Scientist: The site on this SAM-dependent methyltransferase from Eubacteriales is mostly helical, with hydrophobic side chains lying among acids and arginines. How does a minibinder cover the greasy parts while accommodating the charges?

The target sequence is MKLSTRLQMNVSLVPEGARVADIGCDHGYAAIWLVQNQVAEKMIAMDINEGPIARAEEHIRREGLENRIECRRSNGVEKLEPGEVDTLMIAGMGGPLMMDILDARPEVLEKVQTLVLQPQSEIGSVREKLSDFGFELVQEKVCRDEGKFYFAMLAKRSEKAGKRHGYNVPGTGYSTYLIEQRDPVMLAFLLQEKNVYDSILERLAGQESAGARRLEVEQLCKLLEELTGRMK

The starting binder is MTKREGLRRVFELQKRANKGEISEVEALREASRTGLSADDLVAVFEVFDEKVDEIDEMDDPEEIDRLAAGLALKILRRQLGVE

Predicted structure:
């Protein structure tokens, strides 16, 4: 089975031998891929909506994987039992919702050893929150898929979680991990961000009443110049 | 995302940043992801800065949506030369 670039990025972070719940499973493609490629022995594919569940069931049946992938309708993790899985995969949703899902059932989360997260908003806030849940950010990936940038993170439960800091560039939501790796897709992302803010700054520079706003954008432009310069 | 939806999103981001729920830098970064042009973003900033107290008091999502709709129309009129 062939996955989109975004889904391929997400599944590439799942550890071998994982027992995985896929929250917001959509069409079930990630679960099917993980089982067919022998990364996960069993999967629970979950979604709050009937449509995605029905499509996932149909796809799973066509692949003959009913004995290895269970579909379960659930609002986030509400229908998980503690210890059923050691890995949560949560992708394709905004950061606030993702953090609510992680916070909803502490007794379920405490049995989870690995998070694979692909938040689509407030990504920096998700990184900062990992320590509160007892997880350490281990790895991040970025991809470009149909003209959009997507970010995924691998986090593992760690007794050191409270000692780990600096996952974001201070005052921003930019990944220190990806910048330190000099990831070329991350560089492309930051250059695109810089182009947008340079354009905003040019617009503001012609308006004397925009002083405070101009300063904020100037600071971001300067930061992006420094970050992209370090990665080249 | 439609222009109206993008404008509403940016108004909401600015409101959250003003309340300290997210940083101003994060709000700017999220605003850039709406796909709005630099001119459209600056237009939102101008309206927000002018009406910050009024916007802070908007508890009904429809009020912010109506603000976004009005700005969307103003932008369209300017682009067509109707103003």
């Amino acid at each position: 089975m062939k996955l989109s670039t975004r889904l391929q990025m997400n599944v590439s972070l799942v550890p071998e031998g994982a027992r995985v719940a896929d929250i917001g499973c959509d069409h079930g493609y990630a679960a099917i891929w993980l089982v067919q490629n022998q990364v996960a022995e069993k999967m629970i594919a979950m979604d709050i909506n009937e449509g995605p569940i029905a499509r996932a069931e149909e796809h799973i049946r066509r692949e003959g994987l009913e004995n290895r992938i269970e579909c379960r309708r659930s609002n986030g993790v509400e229908k998980l039992e503690p210890g059923e899985v050691d890995t949560l995969m949560i992708a394709g949703m905004g950061g606030p919702l993702m953090m609510d899902i992680l916070d909803a059932r502490p007794e379920v989360l405490e049995k989870v050893q690995t998070l694979v997260l692909q938040p689509q908003s407030e990504i920096g806030s998700v990184r900062e929150k990992l320590s509160d849940f007892g997880f350490e950010l281990v790895q991040e990936k970025v991809c470009r898929d149909e003209g959009k940038f997507y970010f995924a993170m691998l986090a593992k439960r760690s007794e050191k979680a409270g000692k780990r800091h600096g996952y974001n560039v201070p005052g921003t939501g930019y990944s220190t991990y990806l910048i330190e790796q000099r990831d070329p897709v991350m560089l492309a992302f930051l250059l695109q961000e810089k182009n947008v803010y340079d354009s905003i700054l040019e617009r503001l520079a012609g308006q004397e009443s925009a002083g405070a706003r101009r300063l904020e954008v100037e600071q971001l432009c300067k930061l992006l110049e420094e970050l992209t310069g370090r990665m080249k | 995302m439609t222009k109206r939806e993008g404008l509403r999103r940016v108004f909401e981001l600015q409101k959250r940043a003003n309340k300290g729920e997210i940083s101003e830098v994060e709000a700017l970064r999220e605003a850039s992801r709406t796909g709005l042009s630099a001119d459209d973003l600056v237009a939102v900033f101008e309206v927000f800065d002018e009406k910050v107290d009024e916007i802070d008091e908007m508890d009904d999502p429809e009020e912010i949506d109506r603000l976004a709709a009005g700005l969307a129309l103003k932008i369209l009129r300017r682009q067509l030369g109707v103003e």

Colleague: We can follow that mutation by mutation, comparing each round with the working design, the best so far. All structures and binding effects here are predictions and may be mistaken. Residues numbered above 100 belong to the target, and the rest to the 83-residue binder.

Scientist: What does F45→V do in the binder's third helix?

Colleague: It is predicted to destabilize the complex. F45 lies against target R213, and valine probably lacks the reach and flat face to cover an arginine. The variant has no reliable modelled pose, so its contacts are unknown.

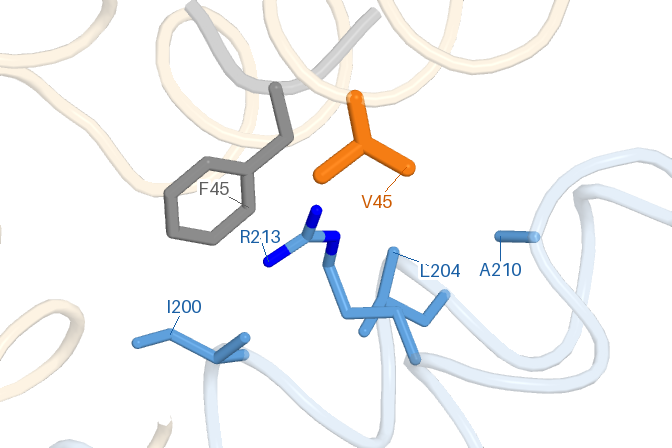
F45→V near target I200, L204 and R213, with the old side chain gray, the new one orange and target residues blue. Only one of the repeated predictions is pictured each time, with dashes for its possible hydrogen bonds; the discussion ignores those that don't recur across predictions.

Scientist: And Q14→V in the first helix, with E46→D in the third?

Colleague: That pair is also expected to destabilize the complex. Q14 hydrogen-bonds to target R213, and E46 to Q207. Valine has no polar group and aspartate is shorter, but without a trustworthy pose either could be responsible.

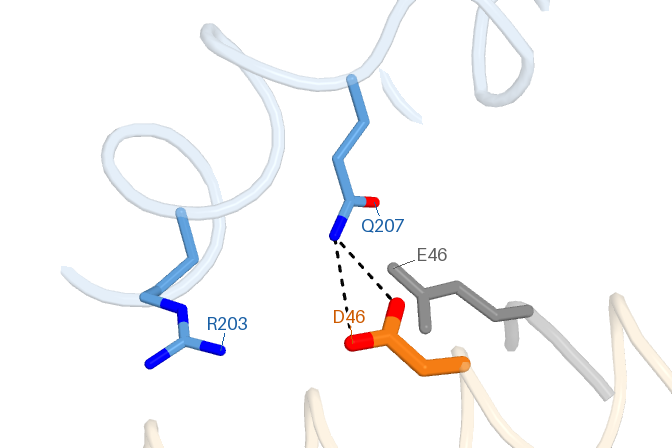
E46→D near target R203 and Q207.

Scientist: What about R29→N in the second helix?

Colleague: The prediction is a more stable complex, and this becomes the working design. Arginine rests against target G173 and Y174. Asparagine gives up G173, keeps the Y174 packing and a backbone hydrogen bond to Y197, and adds hydrogen bonds to both tyrosines. Those bonds may help, or simply shedding the long, charged arginine may.

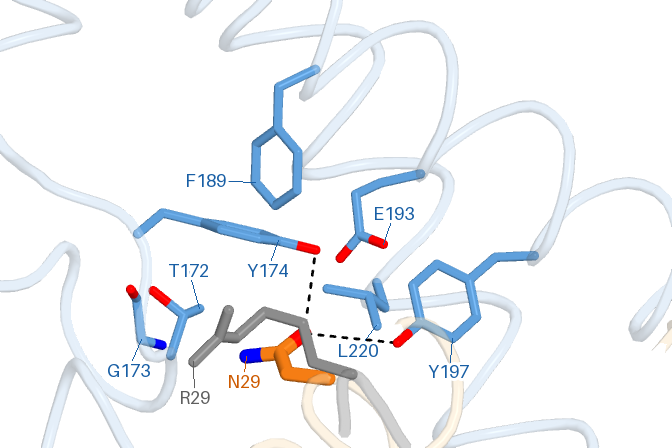
R29→N beside target G173, Y174 and Y197.

Scientist: Further along that helix, how do A31→S and S32→M fare?

Colleague: Together they are predicted to stabilize the complex, and both carry forward. Position 31 has no lasting target contact either way. S32 hydrogen-bonds to target E193 and touches Y197, whereas methionine packs against E193, V196 and Y197, and binder R33 gains a salt bridge to E193. Broader nonpolar coverage plausibly helps, though neither mutation is isolated.

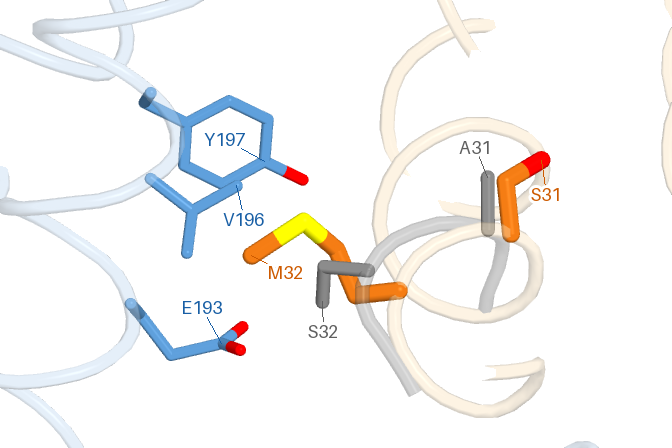
S32→M and A31→S near target E193, V196 and Y197.

Scientist: Suppose N29→A comes with D56→L, in the third helix?

Colleague: Predicted stability is essentially unchanged, so the working design stays. Alanine loses the hydrogen bond to target Y197 and only grazes that ring, while binder V25 slips off L220. Position 56 makes no steady contact before or after. This suggests that asparagine's hydrogen bonding is dispensable.

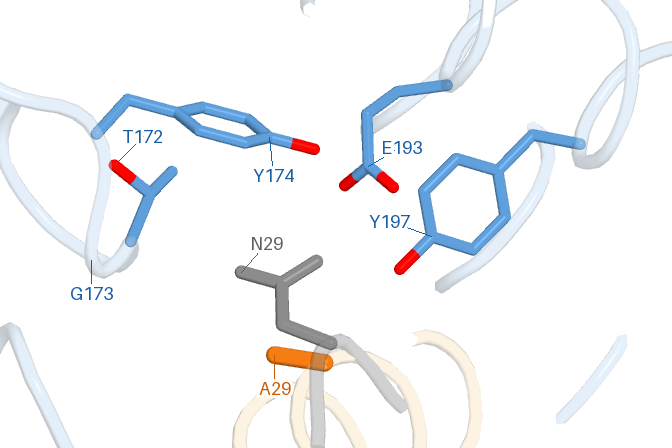
N29→A near target Y174 and Y197.

Scientist: What happens with E24→K and V25→Y in the second helix, plus F45→M?

Colleague: They are computed to destabilize the complex and are dropped. Lysine turns a like-charge encounter with target E216 into a salt bridge. Tyrosine keeps valine's contact with L220 and adds G171 and T172, methionine still rests on R213, and binder L41 gains contact with I200. These apparent improvements leave the loss unexplained.

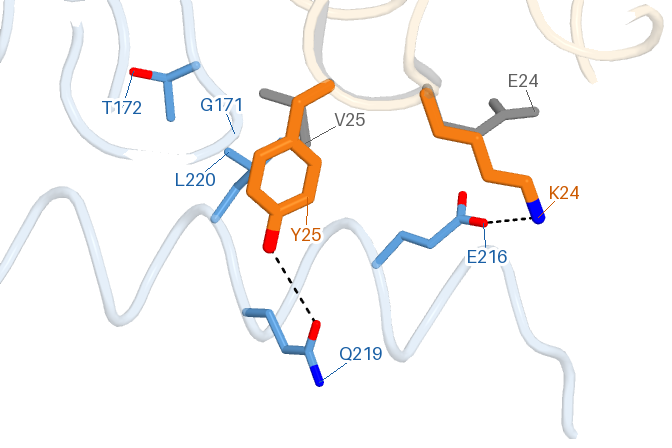
V25→Y and E24→K near target G171, T172, E216 and L220.

Scientist: How about A38→V in the third helix?

Colleague: A less stable complex is predicted, so alanine stays. Alanine sits against target S199. Valine also reaches I200 and R203, but binder V42 loses its contact with I200. The branched side chain may crowd a closely fitting spot, and it is less suited to a helix.

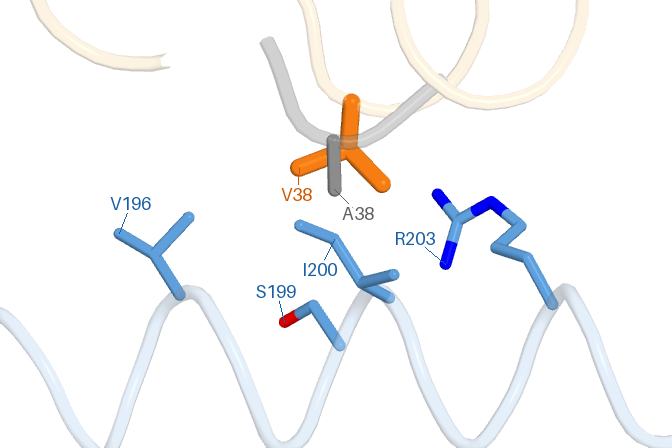
A38→V against target S199, I200 and R203.

Scientist: What if N29→A is combined with M32→T and, in the third helix, V44→A?

Colleague: This combination is predicted to stabilize the complex, and all three enter the working design. A29 again trades the hydrogen bond to target Y197 for a faint touch. T32 lets go of E193 but keeps methionine's packing on V196 and Y197, and position 44 has no steady contact in either form. Binder E26 now packs against target E122, while E24 eases off E216. The binder may be seated better, but no single mutation can take the credit.

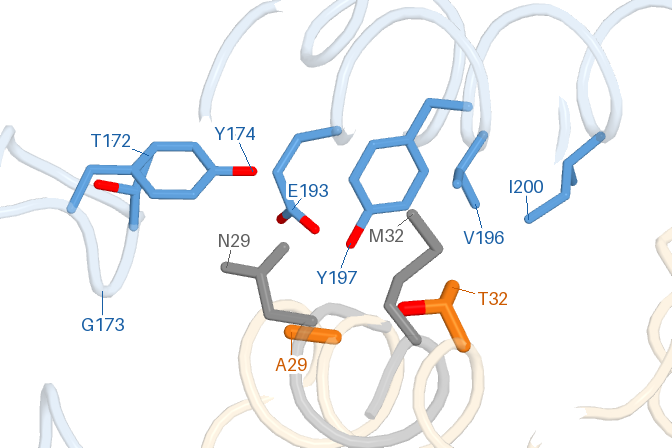
M32→T and N29→A near target E193, V196 and Y197.

Scientist: And E24→D, E26→A and E46→Q together?

Colleague: They leave predicted stability about where it is and are not kept. D24 barely reaches target E216, easing the like-charge encounter. A26 loses glutamate's packing on E122 and hydrogen bonds to S125, but also its repulsion from E122. Position 46 only brushes Q207 either way. Gains and losses may cancel, or these contacts may matter little.

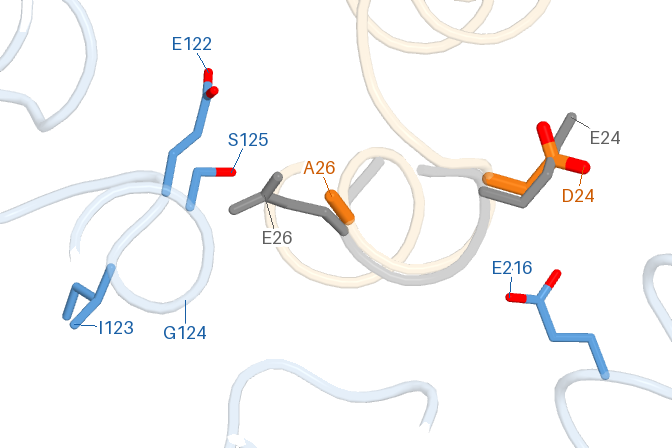
E26→A and E24→D near target E122, S125 and E216.

Scientist: What does D39→I do in the third helix?

Colleague: It is predicted to destabilize the complex sharply. Aspartate packs against target R203 and forms a salt bridge with it, while isoleucine keeps only the packing. A new bridge from binder R9 to E122 does not make up the loss. Since the mutation comes alone, it suggests that R203 needs an acidic partner here.

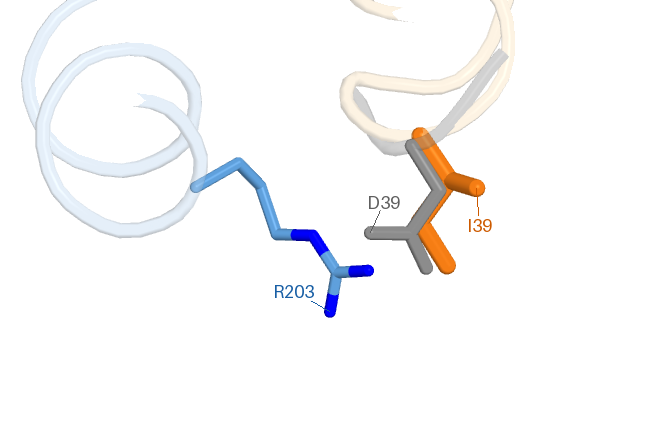
D39→I beside target R203.

Scientist: What about E30→R in the second helix?

Colleague: Strong destabilization is predicted there too. E30 nestles against the target loop at S121 and E122, hydrogen-bonding to the E122 backbone. Arginine gains a salt bridge with E122 but loses that backbone bond and the S121 contact, and binder E26 loses a hydrogen bond to S125. A precise fit to the loop seems to outweigh pairing opposite charges.

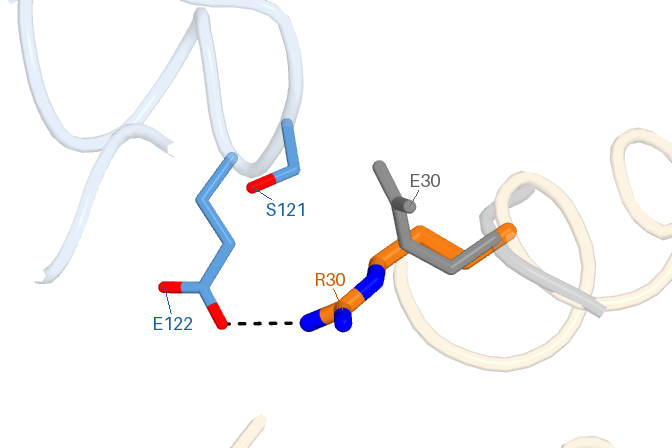
E30→R beside target S121 and E122.

Scientist: And E30→M, with D49→E in the third helix?

Colleague: The modelled complex is much less stable. Methionine still touches target E122 but loses the backbone bond and S121, and E26 again loses a bond to S125. E49 barely reaches R213, where aspartate makes a salt bridge. The loop losses echo those with arginine, though either mutation could contribute.

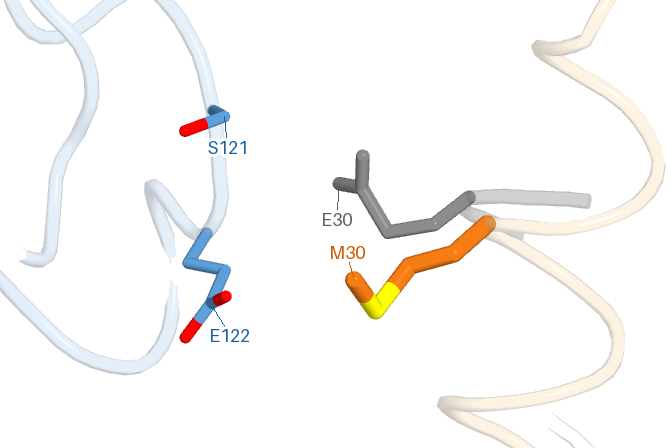
E30→M beside target S121 and E122.

Scientist: How does E30→A fare with R16→E in the first helix and F48→Y in the third?

Colleague: The trio is expected to destabilize the complex severely. A30 loses its hold on the target loop, E16 loses arginine's salt bridge to E122, and Y48 loses phenylalanine's faint contact with R213. Binder E26 also comes away from E122 and loses a bond to S125. Weakened loop attachment is a likely cause, but the blame cannot be divided.

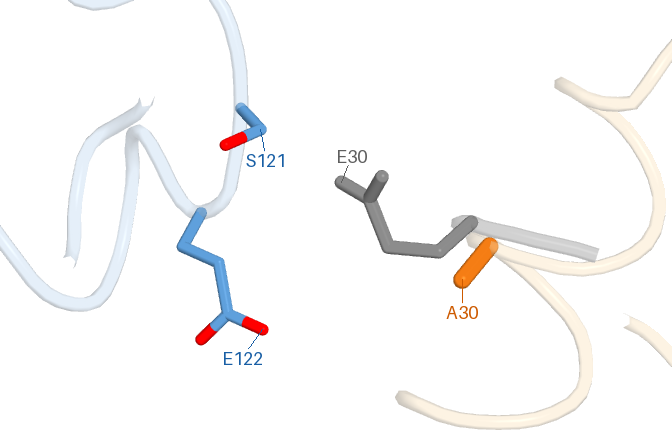
E30→A near target S121 and E122.

Scientist: What about D49→K alone?

Colleague: Predicted stability hardly moves, and D49 stays. Lysine gives up the salt bridge to target R213 and hydrogen-bonds to the S209 backbone instead. That bridge therefore looks replaceable.

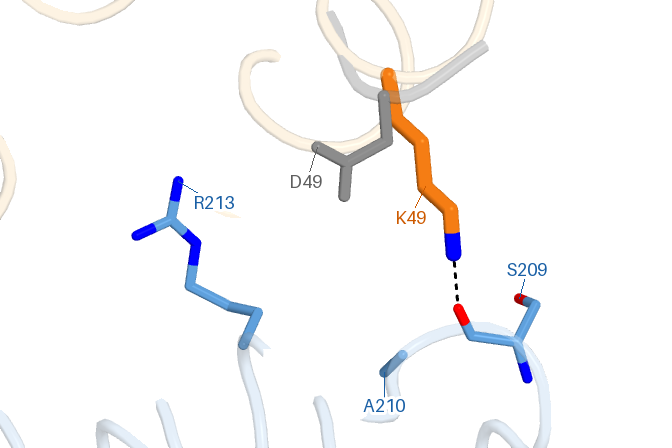
D49→K near target S209 and R213.

Scientist: And L28→G in the second helix, with D49→E?

Colleague: A large drop in the complex's stability is predicted. L28 packs against target Y197 and E216, whereas glycine scarcely touches Y197 and tends to loosen helices. E49 retains the R213 salt bridge this time. Losing leucine is the likelier cause, although it is not isolated.

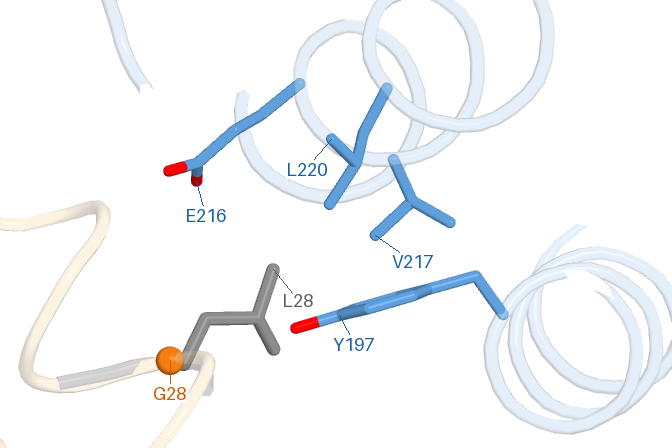
L28→G near target Y197, E216 and L220.

Scientist: Which design comes out best overall?

Colleague: The one carrying R29→A, A31→S, S32→T and V44→A. It has a confidently modelled interface and is predicted to form a far more stable complex than the starting binder.

Its sequence is MTKREGLRRVFELQKRANKGEISEVEALAESTRTGLSADDLVAAFEVFDEKVDEIDEMDDPEEIDRLAAGLALKILRRQLGVE

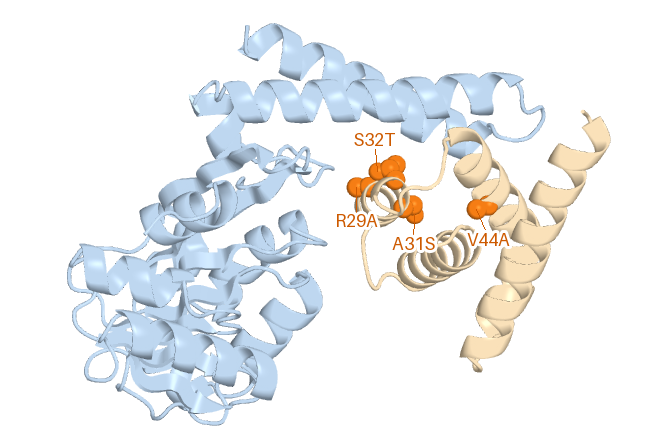
The final complex, with the target pale blue, the binder pale orange and side chains that differ from the start as orange spheres.

Scientist: So what does this target want from a binder?

Colleague: The predictions favor glutamate at binder position 30, fitted to the S121–E122 loop, and aspartate at 39, paired with target R203. They favor phenylalanine at 45 against R213 and a small alanine at 38. With less certainty, because those mutations come in groups, they favor leucine at 28 on Y197 and a side chain such as threonine at 32 covering V196 and Y197. Position 29 does well with asparagine or alanine in place of arginine, and 49 tolerates charge reversal.

Avoid replacing E30 or D39, shrinking 28 or 45, or putting a branched side chain at 38. An extra salt bridge or more contact does not by itself improve predicted binding here.